Engineer: The surface this nanobody covers takes in a helix, a strand and nearby loops of the UPF0102 protein KDE34_10815, from an Anaerolineales bacterium.

The target is: MAERRQLGQWGERYAAQMLAGKGYRLLAQNWRCPAGEMDLIMQDGDALVFVEVKTRRGGWPGSPESALTEAKVTRLFAIVEHYLLQHDLSEECEWRVDAVAVELAADGTLRRCQHWPALSLDG

The starting nanobody is: DVQLVESGGGLVQPGGSLRLSCAASESIFRGGPMAWYRQGPGEQRELVAVIARSRYALYADSVKGRFTISRDNAKNMVYLLMSNLRPEDTAVYYCNRLDFEPWGQGTQVTVSS

Modelled complex:
């Protein structure tokens, strides 16, 4: 639906601005490759940061962050590998995966924006 | 020919350390991220650590800060350095590529006083 796509795009832009306020530099948004898509790719000092952004109106039924399945880890690492190769970056390049949750109230006002740097397998 | 050979397990006291090794055939090693799993008595096999070709690693919360996964891409070797071991770390440890079968024999780690 166009409304959900626009909400997701707004959330991604908001997350990019929030991370920029923490000193991260935006390298790419909605970056696509054969393995999938990454919402944001940022630079934090010497590290590349691959960011997944979730945006939701209303509440979350539980934690917005969920455990990483084996299939999701395989896909995420494949996306990163494509990015490093396409940009001629060393396989020894420092990188990590972060998550950002953007929660809006029913009336559209920002309720919460939370950042989880360096995800673990448990979420 | 597909091979996964785990080694380095043993009996250790709580607080002790062990270093596990895994030799993998090139086809397994190149096919995706490598990982260590463990299976305690009567339990399902669980993922404890994953490492990308670029050596970026992810850990289960239960082992984060105590275990270190590493890889030697030239030798097709994966390692697990386990520190500050606890009785709940007792399990058979397996290495593998994520989402892959078959499995090796595993290596037993027993943490007991």
């Amino acid at each position: 639906m166009a409304e959900r796509r626009q909400l997701g795009q707004w959330g991604e832009r908001y997350a990019a601005q929030m991370l920029a306020g923490k000193g991260y530099r935006l390298l790419a948004q909605n970056w696509r490759c054969p393995a999938g898509e990454m919402d944001l790719i940022m630079q934090d000092g010497d590290a590349l940061v691959f960011v997944e952004v979730k945006t939701r109106r209303g509440g979350w039924p539980g934690s917005p962050e969920s455990a990483l399945t084996e299939a999701k880890v395989t896909r995420l690492f494949a996306i990163v590998e494509h990015y490093l190769l396409q940009h001629d970056l060393s396989e020894e390049c420092e990188w990590r995966v972060d998550a950002v949750a953007v929660e809006l109230a029913a009336d559209g006002t920002l309720r919460r924006c939370q950042h989880w740097p360096a995800l673990s397998l448990d979420g | 020919d597909v091979q996964l050979v785990e080694s380095g397990g043993g009996l250790v006291q709580p607080g002790g350390s062990l270093r596990l090794s895994c030799a993998a055939s090139e086809s397994i090693f190149r096919g995706g991220p490598m990982a260590w799993y463990r299976q305690g008595p009567g339990e399902q096999r669980e993922l404890v650590a994953v490492i990308a070709r670029s050596r970026y690693a992810l850990y289960a919360d239960s082992v984060k800060g105590r275990f270190t996964i590493s890889r030697d891409n030239a030798k097709n070797m994966v390692y697990l350095l386990m520190s500050n071991l606890r009785p709940e770390d007792t399990a058979v440890y397996y290495c593998n590529r994520l989402d892959f079968e078959p499995w090796g024999q595993g290596t037993q780690v027993t943490v007991s006083s």

How do they meet?

Analyst: Every structure and outcome here is computed, and none is measured. In the binder's CDR2, Tyr56 lies against target Phe77, Trp95 and Arg96 and hydrogen bonds to the backbone of target Val97, while Leu58 covers target Val73, Phe77 and Leu121. Leu98 in CDR3 meets target Glu70 and Val73. Residues are the binder's unless marked as the target's.

Engineer: What comes of Ala52Val, Tyr56Trp, Leu58Ile and Leu98Lys?

Analyst: They are predicted to be strongly deleterious. The mutant has no reliable pose. Three replacements reshape the packing around target Phe77 and one puts a charge by target Val73, but their effects cannot be separated.

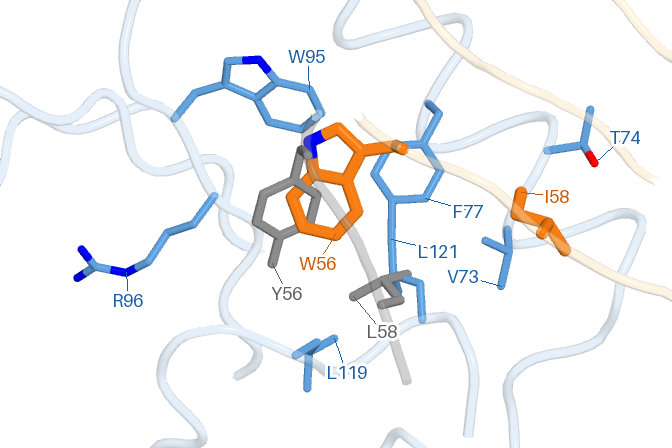
Tyr56Trp and Leu58Ile near target Phe77, Trp95 and Leu121, with old side chains gray, new ones orange and target residues blue. Only one of the repeated predictions is pictured each time, with dashes for its possible hydrogen bonds; the discussion ignores those that don't recur across predictions.

Engineer: And Tyr56Trp with Leu58Asp?

Analyst: This pair is also predicted to be strongly deleterious, with no dependable placement. Burying aspartate on the hydrophobic patch under Leu58 is probably costly, and tryptophan may be too bulky.

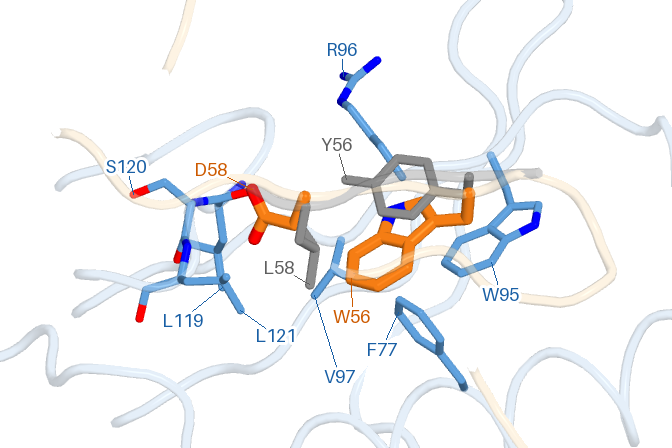
Tyr56Trp and Leu58Asp laid onto the earlier pose, near target Phe77, Trp95 and Leu121.

Engineer: What about Leu58His and Leu98Tyr?

Analyst: The prediction is strongly deleterious, and the pose is uncertain. Both leucines touch target Val73, where larger, more polar rings may fit poorly.

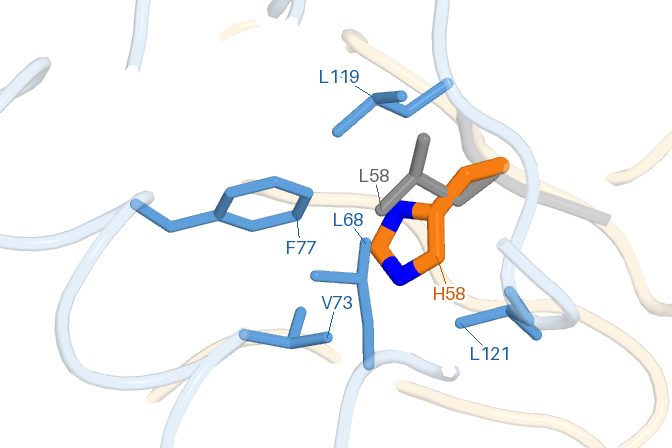
Leu58His laid onto the earlier pose, near target Val73, Phe77 and Leu121.

Engineer: How do Pro33Tyr and Ser54Val fare?

Analyst: They are predicted to be beneficial, and this mutant becomes the working design. In CDR1, Pro33 touches only target Phe77. Tyrosine also reaches target Thr74 and hydrogen bonds to target Glu81 and the backbone of target Ala78. Val54 stays against target Glu91 but loses serine's bond to target Trp95, while Arg53 gains a salt bridge to target Glu81. Wider coverage of the helix may explain the gain.

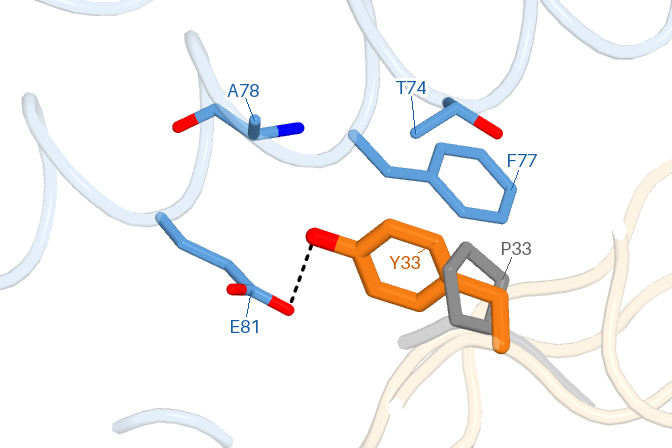
Pro33Tyr beside target Thr74, Phe77, Ala78 and Glu81.

Engineer: From there, what about Tyr33Phe, Arg55Tyr, Tyr59Thr and Asp99Thr?

Analyst: That set is predicted to be deleterious, and the pose changes. Phe33 lacks tyrosine's hydrogen bonds, position 55 loses its salt bridge to target Glu92, and position 59 its backbone bond to target Leu121. Residue 99 moves from target Glu70 to target Glu81, which apparently does not compensate.

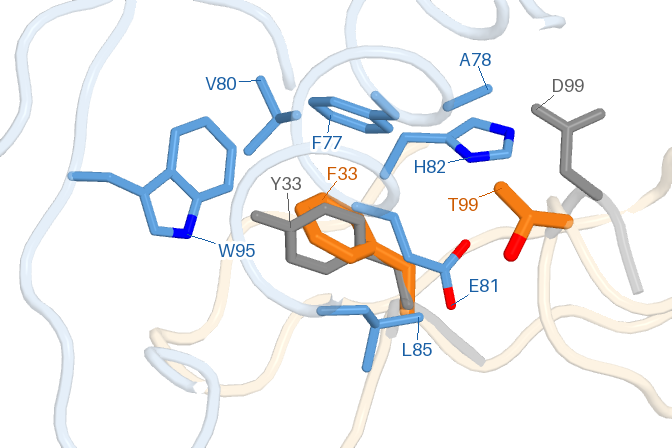
Tyr33Phe and Asp99Thr near target Phe77, Glu81 and His82, with the old binder laid onto the new pose.

Engineer: And Tyr33Thr, Val54Asn, Asp99Asn and Phe100Gly?

Analyst: Together they are predicted to be beneficial, and all enter the working design. Unlike valine, Asn54 hydrogen bonds to the backbone of target Cys93 and Trp95. Asn99 keeps the backbone bond to target Glu70, removes a like charge beside it and bonds to target Thr74. These gains plausibly outweigh Thr33 touching only target Phe77. Position 100 makes no lasting contact either way.

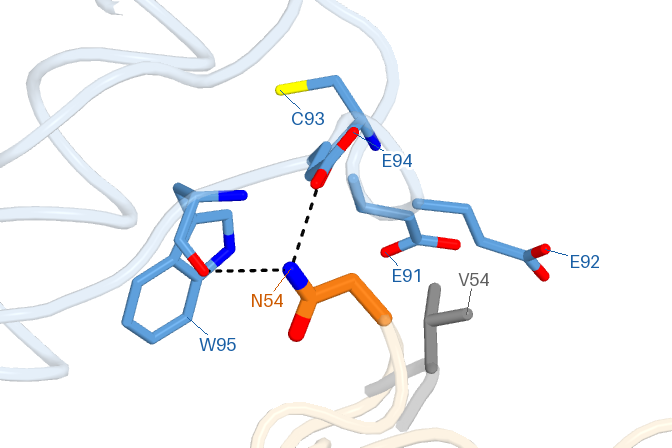
Val54Asn near target Glu92, Cys93 and Trp95, with the old binder laid onto the new pose.

Engineer: What do Arg55Val, Tyr56Gly, Tyr59Arg and Leu98Met do?

Analyst: Their predicted effect is strongly deleterious. Gly56 only grazes target Phe77, and the missing ring is a likely cause. Val55 trades the salt bridge for packing on the helix, Arg59 keeps the backbone bond, and Met98 loses leucine's contact with target Thr74.

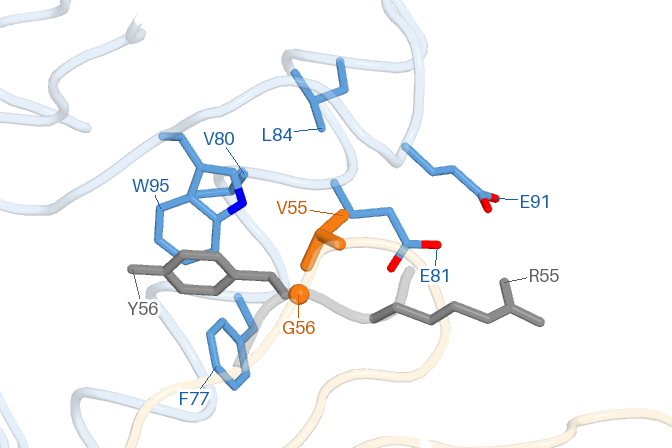
Arg55Val and Tyr56Gly near target Phe77, Glu81 and Trp95, with the old binder laid onto the new pose.

Engineer: How about Asn54Asp, Tyr56Asp, Tyr59Arg and Asn99Arg?

Analyst: This mutant is predicted to be strongly deleterious, and no trustworthy pose emerges. It removes the ring at 56 and adds two acids to a loop facing target Glu91 and Glu92, so repulsion may contribute.

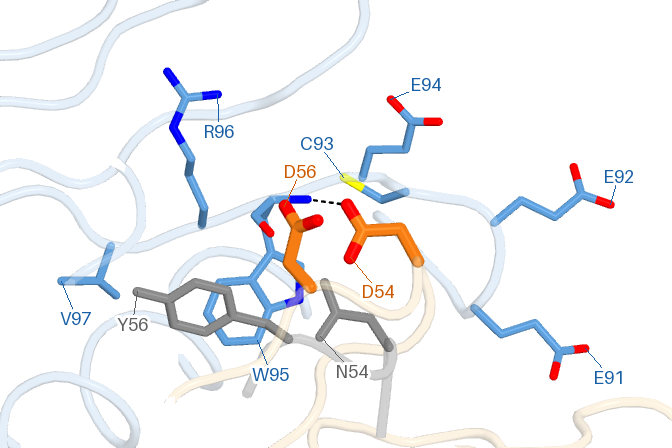
Asn54Asp and Tyr56Asp near target Glu91, Glu92, Trp95 and Arg96.

Engineer: And Arg55Gly with Tyr56His?

Analyst: The pair is predicted to be strongly deleterious. Gly55 gives up the salt bridge. His56 holds target Trp95 but loses target Phe77, Arg96 and Val97, suggesting that a smaller, more polar ring cannot span this site.

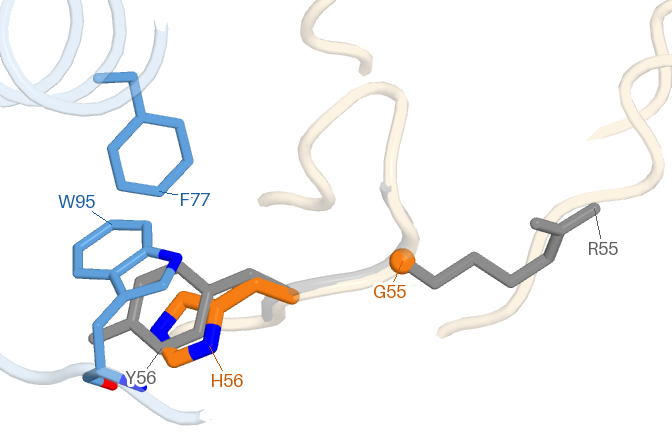
Tyr56His and Arg55Gly with target Phe77 and Trp95, the old binder laid onto the new pose.

Engineer: What of Val50Phe, Tyr56Trp, Leu58Phe and Leu98Thr?

Analyst: Strongly deleterious is the prediction, with no settled pose. Val50, Tyr56 and Leu58 already sit against the patch around target Phe77 and Leu121, so enlarging all three may overcrowd it. Threonine also offers target Val73 less hydrophobic surface.

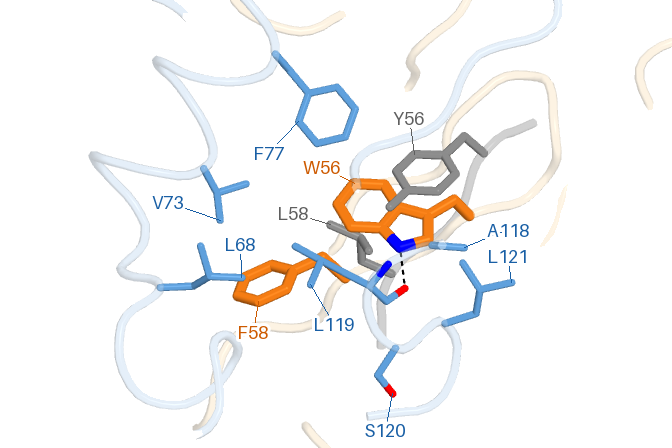
Tyr56Trp and Leu58Phe near target Phe77, Leu119 and Leu121.

Engineer: And Thr33Ser, Arg55Lys, Tyr59Lys and Leu98Phe?

Analyst: These are predicted to be strongly deleterious. Phenylalanine may not fit leucine's place against target Glu70, Val73 and Thr74, but without a reliable pose the contacts cannot identify the cause.

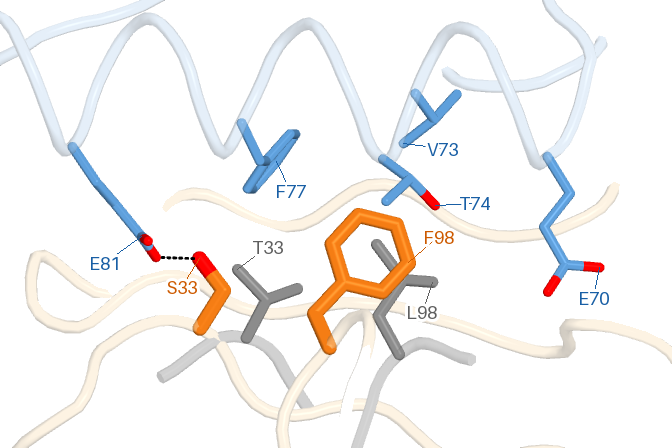
Leu98Phe and Thr33Ser near target Glu70, Val73 and Phe77.

Engineer: What happens with Ala52Leu, Arg53Asp, Asn54Phe and Tyr59Leu?

Analyst: The predicted effect is strongly deleterious, and the placement is uncertain. Asp53 reverses a charge that pairs with target Glu91, and Phe54 cannot make asparagine's hydrogen bonds. Leu52 may also crowd target Phe77 and Trp95, where alanine fits.

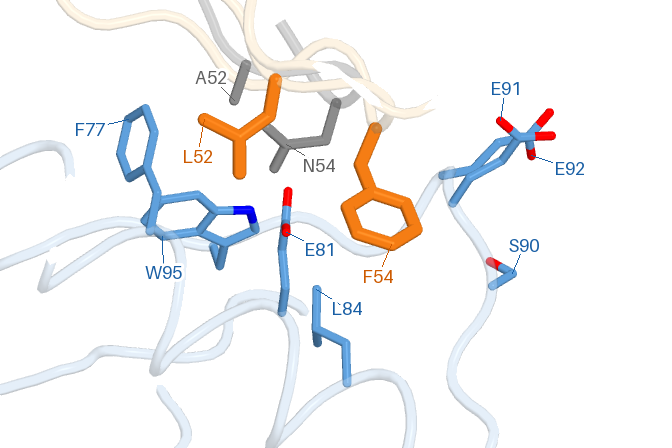
Asn54Phe and Ala52Leu near target Phe77, Glu91, Glu92 and Trp95.

Engineer: And Ala52Leu, Arg53Lys, Tyr56Arg and Leu58Phe?

Analyst: They too are predicted to be strongly deleterious, without a credible pose. Positions 52, 56 and 58 all touch target Phe77 in the working design, and added bulk and charge probably disturb that cluster.

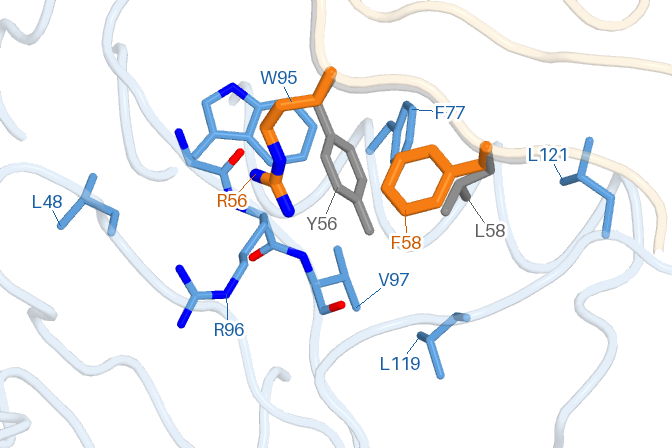
Leu58Phe and Tyr56Arg laid onto the earlier pose, near target Phe77, Trp95 and Arg96.

Engineer: How about Arg53Pro with Tyr56Phe?

Analyst: That is predicted to be neutral, so the working design stays. In a shifted pose, Phe56 loses tyrosine's hydrogen bond but adds packing against target Val97 and Ala118. Pro53 only brushes target Glu91 and Glu92, and the salt bridges from 53 and 55 disappear. Gains and losses may cancel.

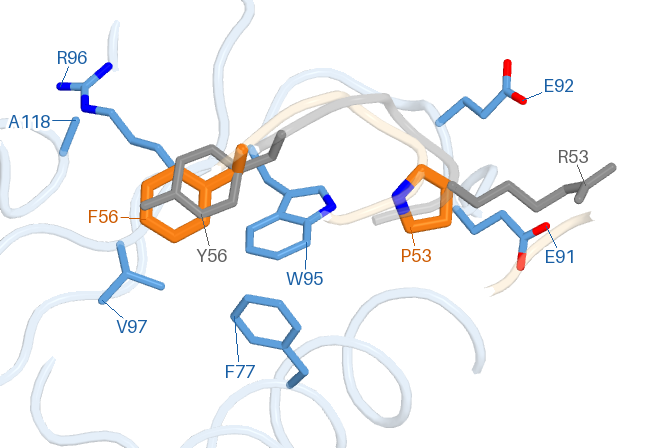
Tyr56Phe and Arg53Pro near target Glu91, Trp95, Val97 and Ala118.

Engineer: And Gly32Ser, Thr33Tyr, Arg55Gly and Tyr56Phe?

Analyst: This mutant is predicted to be beneficial and becomes the working design. The pose shifts, Phe56 again reaches target Val97 and Ala118, and Tyr33 adds a hydrogen bond to target Glu81. Ser32 and Gly55 make no lasting contact, so the Arg55 salt bridge seems dispensable here, where Arg53 pairs with target Glu92. No single replacement can take the credit.

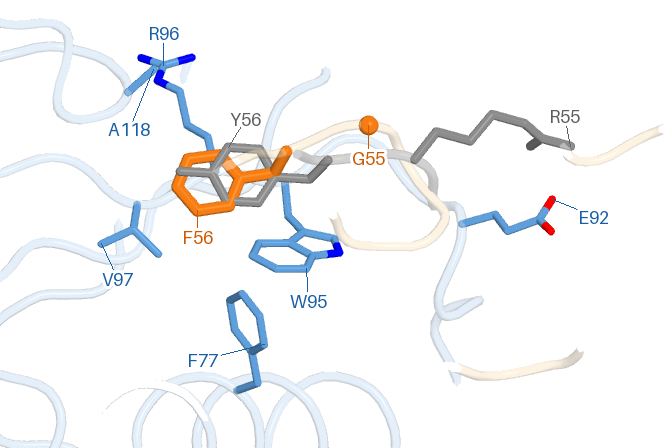
Tyr56Phe and Arg55Gly near target Phe77, Glu92, Val97 and Ala118.

Engineer: What about Arg53Ser with Phe56Tyr?

Analyst: The two are predicted to be strongly deleterious. Ser53 loses the salt bridge to target Glu92, and Tyr56 loses target Ala118 without regaining its hydrogen bond. Earlier designs tolerate tyrosine at 56 or proline at 53, so these contacts only partly explain so large a drop.

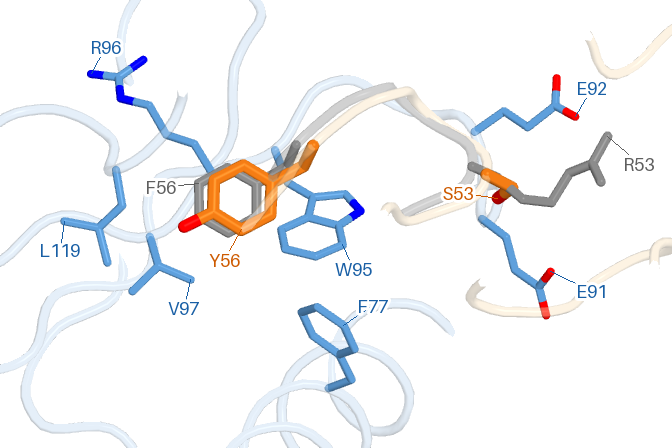
Phe56Tyr and Arg53Ser near target Phe77, Glu91, Glu92 and Trp95.

Engineer: Which design is best overall?

Analyst: The one carrying Gly32Ser, Pro33Tyr, Ser54Asn, Arg55Gly, Tyr56Phe, Asp99Asn and Phe100Gly. It is predicted to bind far better than the start, with a confidently modelled interface.

Its sequence is: DVQLVESGGGLVQPGGSLRLSCAASESIFRGSYMAWYRQGPGEQRELVAVIARNGFALYADSVKGRFTISRDNAKNMVYLLMSNLRPEDTAVYYCNRLNGEPWGQGTQVTVSS

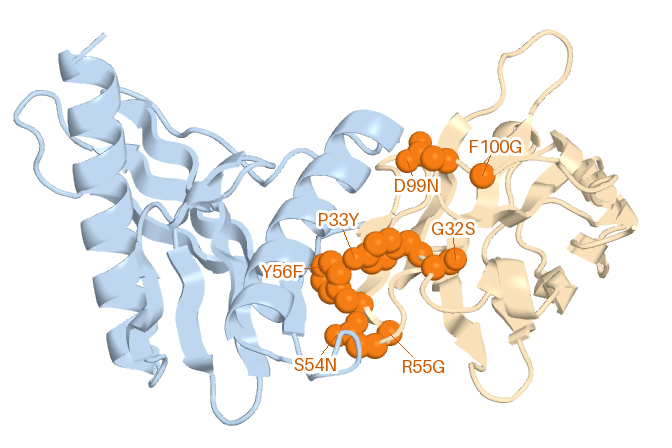
The whole final complex, with the target pale blue, the binder pale orange and side chains that differ from the start as orange spheres.

Engineer: So what does this target want from a binder?

Analyst: The predictions favor a snug hydrophobic center over target Val73, Phe77 and Trp95: phenylalanine or tyrosine at 56, leucines at 58 and 98, and compact Val50 and Ala52. Around it they favor polar partners, with Tyr33 for target Glu81, Arg53 for the acidic loop, Asn54 for the backbone of target Cys93 and Trp95, and framework Tyr37 with neutral Asn99 at target Glu70.

They disfavor tryptophan, histidine, glycine or a charge at 56, replacing either leucine, extra bulk at 50 or 52, and acids in CDR2. Every mutant combines replacements, so each of these preferences is an inference.